Interviewer: The target is a PAS domain-containing protein from Phenylobacterium.

Target sequence: MNQAAPFAVDGPLAPPLARLLAYWEGLKRGQAEIPFWDDLSEVKIEASGAETFILDVFSQPERFRFNDLEVAPPAVERDQLLGLFLDDVVLPEVFALLRAQASAATELMRPTLYRAGGLQRLLLPAWGEGQVRMLVGGLARG

Starting binder: MSVEELKKLSPEELEKEFIKVYEDFIKNPKNEKLAKIKFLALFDLMKKNGIDTDKHNKGFDEFMKYFDKLKKEGKLKDPKDL

Computed backbone of the complex, before any changes:
């Protein structure tokens, strides 16, 4: 692998993210690379214990929009981001490189991980209507 | 250089890397999805660091339209190592 795969999940995850990933992995149907959005439960996503959020995925052009932002502390800008596209807003540091990570999850159809200073951000694609439709995000310190 | 490592570049280095990624891809198109992802990261980092991206908008838009075209035509390739 020349140049590590972008945002590869390599190494131990903080426990809330490990739980979120395990939940996501358990929902895959048969040979599917990723679960269907309809099979994911917001209650169970939140039960992981991570600070969770959801992105809507658009195509042609590719854009990502905050759908259900669950970043509580220290991200006090939650209400200021809901419903906004990533390319239209100045993002706080916990969301650095989020658009690139979202594009990686969408194009490569696999879990992605971003690390900075002890922060971990997991982003997981979900299928709907013949495309990656949603991305499930989780933040944790580990 | 990994996408995550791009955060460590100075503003001048970011701009040079952005141009290099574009020029290298045009000369030898391969690993289109990875190139797209890296290109997005560089553009967003330049904006975050206060670099005037207006002079790069045309190149960025042309590059992104190229990827949209490949995707519409079913020609967007996965990375070789994946």
């Amino acid at each position: 692998m020349n140049q590590a795969a972008p945002f590869a999940v390599d190494g131990p995850l903080a426990p809330p993210l490990a739980r979120l990933l395990a939940y996501w992995e358990g929902l895959k149907r048969g040979q599917a690379e990723i679960p269907f959005w309809d099979d994911l439960s917001e209650v169970k996503i939140e039960a992981s214990g991570a600070e969770t959020f959801i992105l809507d995925v658009f195509s042609q052009p590719e854009r990502f929009r905050f759908n259900d932002l669950e970043v509580a502390p220290p991200a006090v800008e939650r209400d200021q981001l809901l419903g906004l596209f990533l390319d239209d807003v100045v993002l706080p540091e916990v969301f650095a490189l989020l658009r690139a990570q979202a594009s990686a999850a969408t194009e490569l159809m696999r879990p992605t991980l971003y690390r900075a200073g002890g922060l971990q951000r997991l982003l997981l694609p979900a299928w709907g209507e013949g495309q990656v439709r949603m991305l499930v995000g989780g933040l944790a310190r580990g | 250089m990994s996408v995550e490592e791009l955060k460590k570049l100075s503003p001048e280095e970011l701009e040079k890397e952005f141009i290099k990624v574009y020029e290298d891809f045009i000369k030898n198109p391969k690993n289109e999805k990875l190139a797209k992802i890296k290109f997005l990261a560089l553009f967003d980092l330049m904006k975050k660091n206060g670099i005037d991206t207006d002079k790069h908008n045309k190149g960025f838009d042309e590059f992104m339209k190229y990827f949209d075209k490949l995707k519409k035509e079913g020609k967007l390739k996965d990375p070789k190592d994946l």

Designer: Every structure and outcome here is computed, and none has been tested in the laboratory.

Interviewer: Binder K7 pairs with target E93 and contacts L97 and Y114, L34 touches target P6, and D81 has no steady partner. Claim: the design with K7->E, L34->F and D81->E binds about as well as the start. True or false?

Designer: False; it is predicted to bind better and becomes the running best. E7 loses the salt bridge but keeps its hydrogen bond to target Y114. F34 spreads across target Q3, A5, P6 and L108, and E81 pairs with target R110. The ring's wider coverage plausibly helps, though no mutation is isolated.

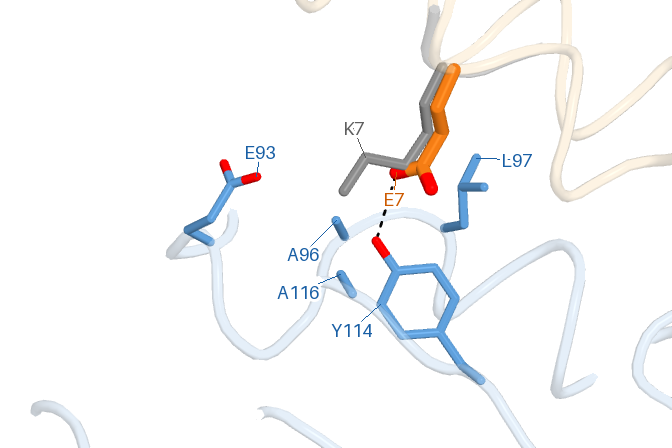
K7->E near target E93, L97 and Y114, with the old side chain gray, the new one orange and target residues blue. In every panel, a dashed line is a polar contact in that particular model; the text goes by what most predictions agree on, which may be fewer bonds.

Interviewer: K48 forms a salt bridge with target E93, and L82 grazes target M1 and N2. How does K48->E with L82->F compare?

Designer: Its predicted affinity falls short of the running best. Neither new residue finds a steady partner, and reversing the charge opposite E93 is the likely cost.

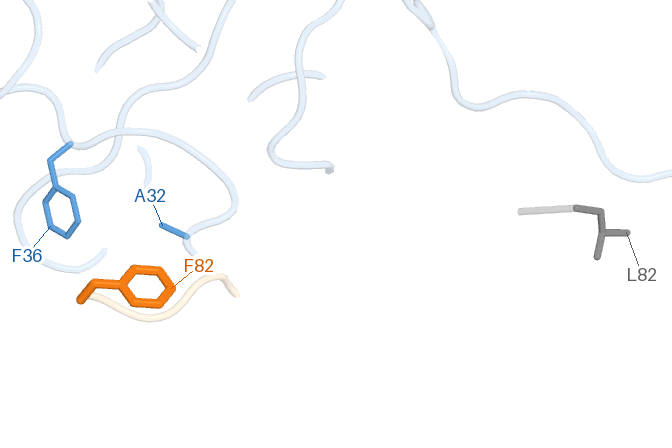
L82->F near target A32 and F36, with the old binder laid onto the new pose.

Interviewer: Binder M1 and T53 have no lasting contacts, and L82 still only grazes the target. Would M1->L, T53->V and L82->D make a stronger or weaker binder?

Designer: Neither; the prediction is comparable, so the running best stays. D82 meets target N2 and Q3 without evident benefit, while L1 and V53 remain unengaged.

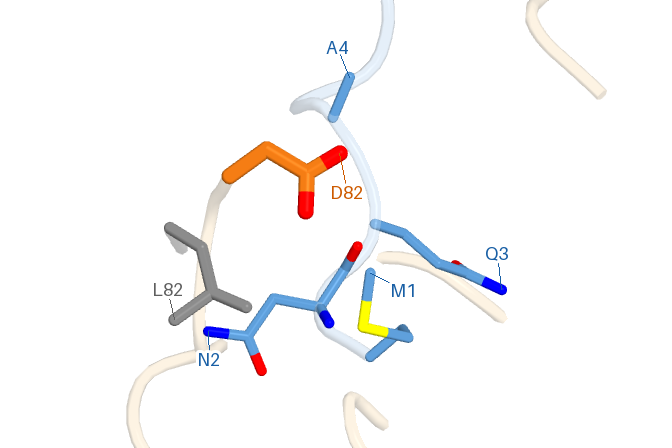
L82->D beside target M1, N2, Q3 and A4.

Interviewer: K36 bridges target E62 and E107 and hydrogen-bonds to S103. L40 touches target A100, and D68 skims target P61. Claim: K36->Y, L40->F and D68->N leave binding about equal.

Designer: False; predicted binding is far worse, and no reliable arrangement emerges. Tyrosine cannot supply lysine's positive charge between the target's acids, and phenylalanine may crowd the helix, but both explanations are inferences.

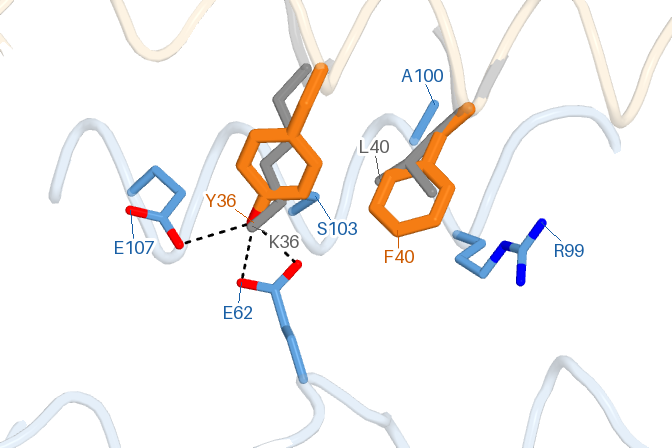
K36->Y and L40->F near target E62, R99, A100, S103 and E107.

Interviewer: D44 pairs with target R99, which F60 brushes. How does D44->Y with F60->V compare?

Designer: It falls short in the prediction. Y44 lies against target A96 and L97, V60 still brushes R99, and binder K33 loses its contacts. The new nonpolar contact apparently cannot replace the salt bridge.

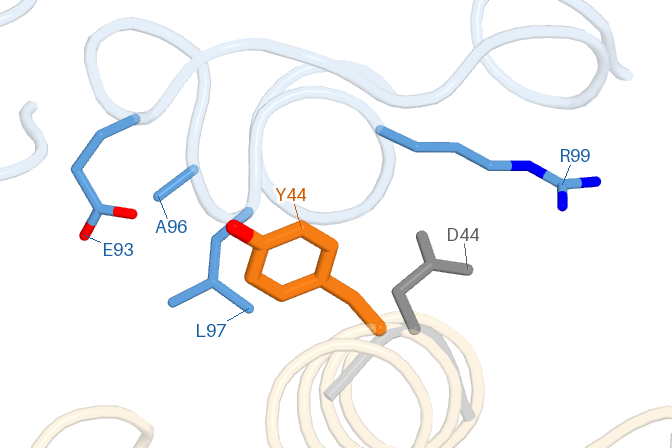
D44->Y near target E93, A96, L97 and R99.

Interviewer: A41 lightly touches target L97 and A100, F67 rests against target E107, and K80 grazes target Q3. Stronger or weaker with A41->D, F67->D and K80->E?

Designer: Much weaker, as modelled, with no trustworthy placement. Aspartates beside a nonpolar patch and an acidic residue could both be costly.

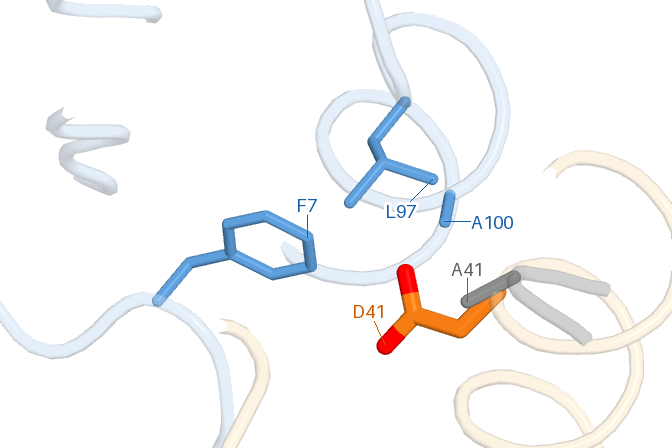
A41->D near target F7, L97 and A100.

Interviewer: E7 contacts target L97 and Y114, F34 covers target Q3, A5, P6 and L108, and D68 skims target P61. Claim: E7->F, F34->V and D68->F make little difference.

Designer: False; the design is predicted to bind worse. The ring at position 7 adds contact with target F7 but loses the Y114 hydrogen bond. V34 reaches only target P6, and F68 meets target E62. The lost bond and reduced coverage probably outweigh the additions.

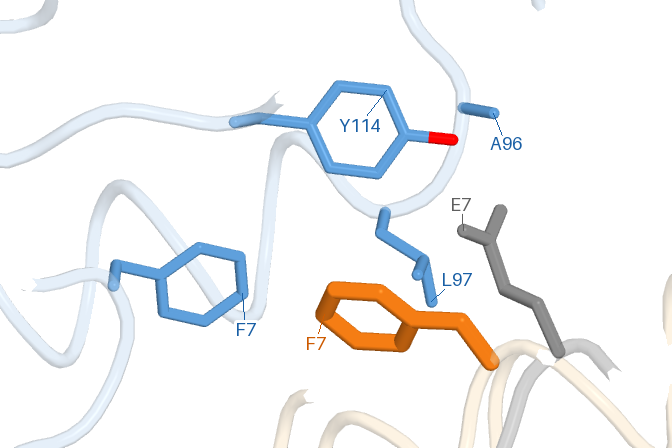
E7->F near target F7, A96, L97 and Y114.

Interviewer: E4 grazes target F7 and L113, A41 sits near target L97 and A100, and E81 pairs with target R110. Where do E4->Y, A41->M and E81->L leave affinity?

Designer: Below the running best, by prediction. Y4 only grazes target L113, and M41 reaches target F7 and A100. L81 forfeits the salt bridge and binder K33 disengages, either of which could matter.

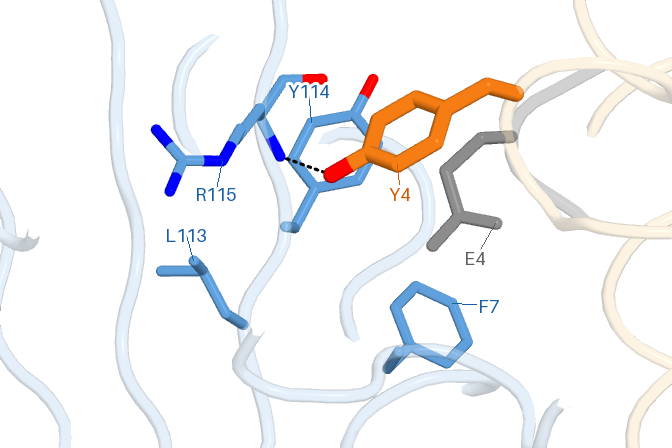
E4->Y near target F7, L113, Y114 and R115.

Interviewer: K33 touches target E107 and L108, hydrogen-bonding to the former's backbone. L40 touches target A100, and T53 is unengaged. Stronger or weaker with K33->I, L40->I and T53->V?

Designer: Stronger, the prediction says, and this becomes the running best. I33 keeps both neighbours without the hydrogen bond, I40 adds target R99, and binder P79 engages target L108 and R110. V53 still touches no target residue, so the isoleucines' fit seems the likelier explanation.

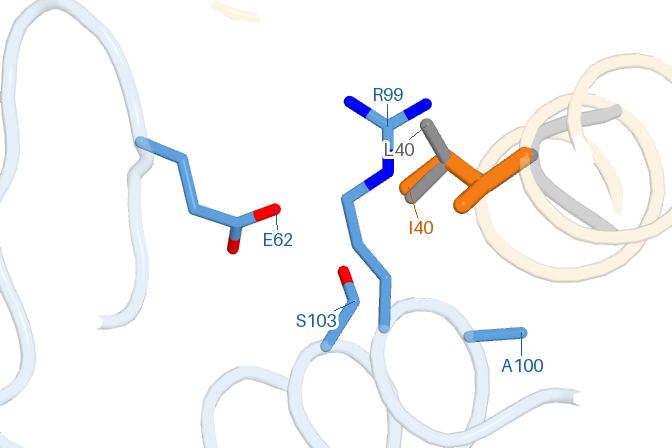
L40->I near target E62, R99, A100 and S103.

Interviewer: E7 holds target L97 and Y114, I37 nestles among target P6, F7, A100 and A104, and K71 pairs with target E107. Claim: E7->M, I37->L and K71->I bind about equally to the running best.

Designer: False; computed binding is far worse. M7 loses target Y114, L37 trades target F7 and A100 for S103, and I71 touches E107 without balancing its charge. Several losses coincide, so blame is hard to assign.

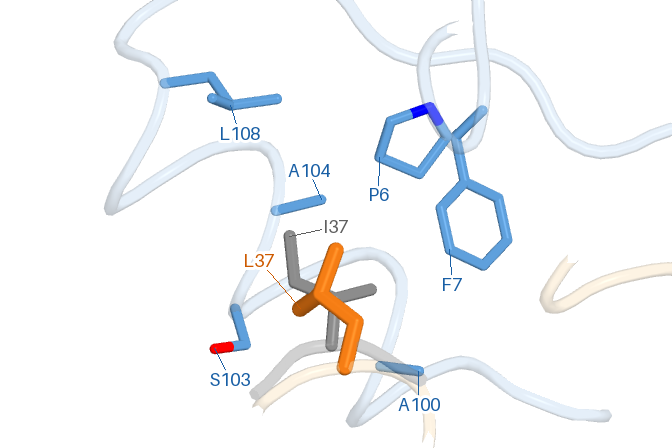
I37->L among target P6, F7, A100, S103, A104 and L108.

Interviewer: E4 now hydrogen-bonds to the backbone of target F7, while D44 and K71 pair with target R99 and E107. How do E4->G, D44->A and K71->I compare?

Designer: They fall far short in the prediction, and the binder shifts. G4 loses contact, A44 merely brushes target L97, and I71 keeps an uncharged contact. Binder D68 also approaches target E107, acid beside acid. Losing the salt bridges probably unsettles the interface.

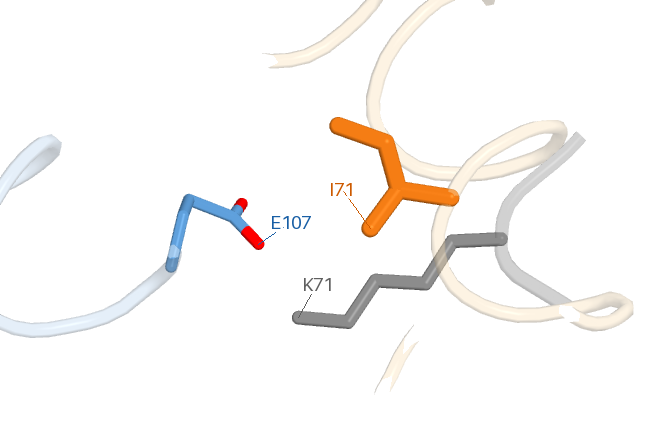
K71->I beside target E107.

Interviewer: I37 occupies that nonpolar patch around target P6 and A104, and L45 touches target L97. Stronger or weaker with I37->D and L45->M?

Designer: Weaker, as predicted. M45 keeps its partner, but D37 retains only target A104, hydrogen-bonding to its backbone, and binder I33 loses its contacts. A charge probably suits this patch poorly.

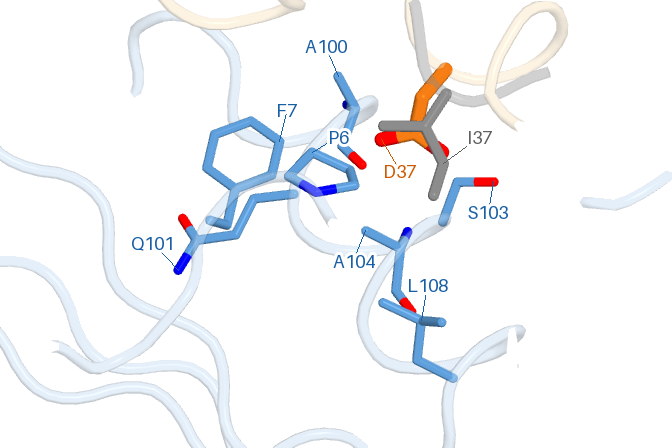
I37->D near target P6, F7, A100, S103, A104 and L108.

Interviewer: I40 lies against target R99 and A100, and F43 brushes R99. Claim: I40->K with F43->Q leaves binding about equal.

Designer: False; it is predicted to be far worse, despite new polar contacts. K40 bonds to target E62 and S103, and Q43 to target R99. However, K40 puts positive charge near R99, and binder K36 loses its S103 bond. Repulsion and competition may outweigh the gains.

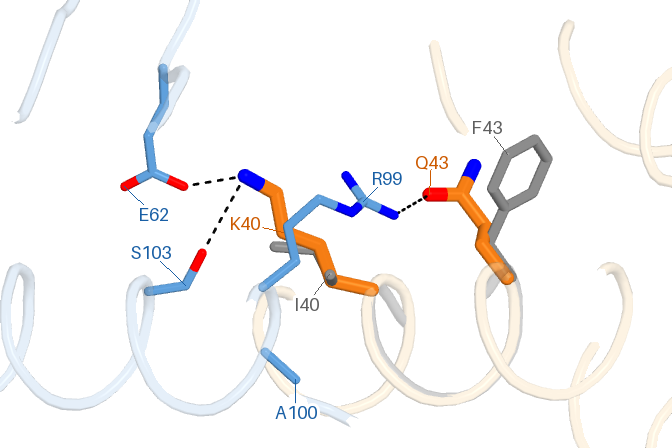
I40->K and F43->Q near target E62, R99, A100 and S103.

Interviewer: E4 bonds to the backbone of target F7, and D44 pairs with target R99. How does E4->P with D44->E compare?

Designer: It outperforms the running best in the prediction and replaces it. P4 has no steady contact, while E44 keeps the salt bridge and also lies along R99. Binder F60 joins it there, although K47 brings a like charge close. The longer acid may fit better, but proline could contribute too.

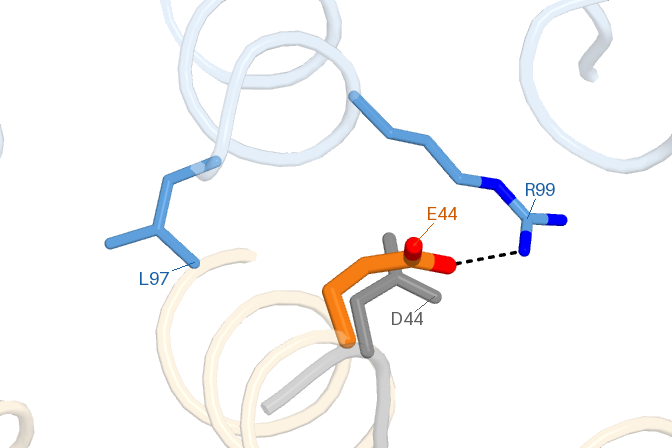
D44->E beside target L97 and R99.

Interviewer: K36 holds target E62, S103 and E107, I37 meets target P6, F7, A104 and L108, and F60 touches target R99. Stronger or weaker with K36->H, I37->P and F60->L?

Designer: Far weaker in the model, with no dependable binding position. Histidine is shorter than lysine and mostly neutral, and proline at 37 may disrupt the binder's helix.

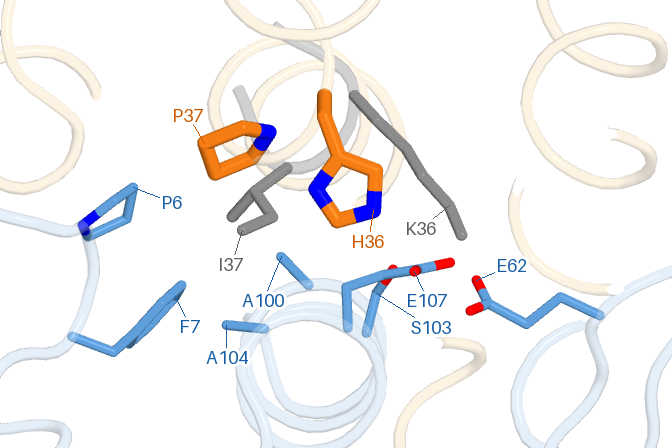
I37->P and K36->H near target P6, E62, A104 and E107, with the variant laid onto the earlier design's pose.

Interviewer: F34 spans target Q3, A5, P6 and L108, while K36 and F60 have those same partners. Claim: F34->L, K36->A and F60->Y leave binding about equal.

Designer: False; predicted binding is far worse. L34 keeps only target P6, and A36 has no partner. Y60 hydrogen-bonds to target R99, but binder E44 loses its salt bridge there. Every replacement of K36 accompanies a large decline, suggesting its charge matters, though it never changes alone.

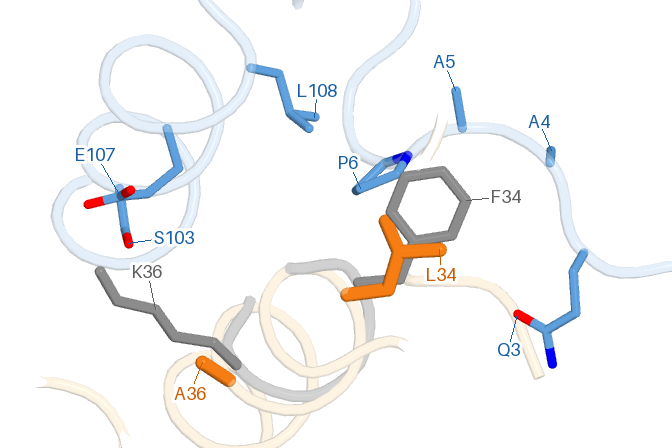
F34->L and K36->A near target Q3, A5, P6, S103, E107 and L108.

Interviewer: Which design is best overall?

Designer: The one carrying E4->P, K7->E, K33->I, L34->F, L40->I, D44->E, T53->V and D81->E. It is predicted to bind far better than the start, with a confidently modelled interface.

Final sequence: MSVPELEKLSPEELEKEFIKVYEDFIKNPKNEIFAKIKFIALFELMKKNGIDVDKHNKGFDEFMKYFDKLKKEGKLKDPKEL

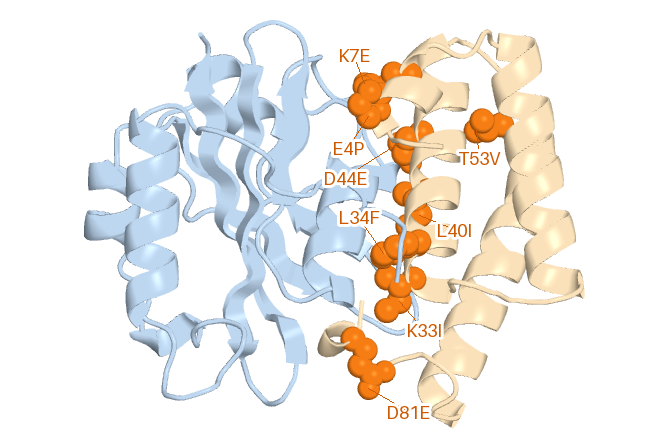
The final complex, with the target pale blue, the binder pale orange and side chains that differ from the start as orange spheres.

Interviewer: What does this target want from a binder?

Designer: The predictions favor a nonpolar helix face with matched charges around it. Binder F34 supplies a broad ring over target P6 and L108, and isoleucines at 33, 37 and 40 cover the surface from there to A100. Lysines at 36 and 71 suit target E107, with K36 also reaching E62, and K48 suits target E93. Glutamate at 44 suits target R99, and at 7 it hydrogen-bonds to target Y114.

With the caution that these mutations come in groups, the predictions argue against removing those salt bridges, shrinking position 34, or placing charges at 37, 40 or 41. Extra contacts alone do not ensure better predicted binding.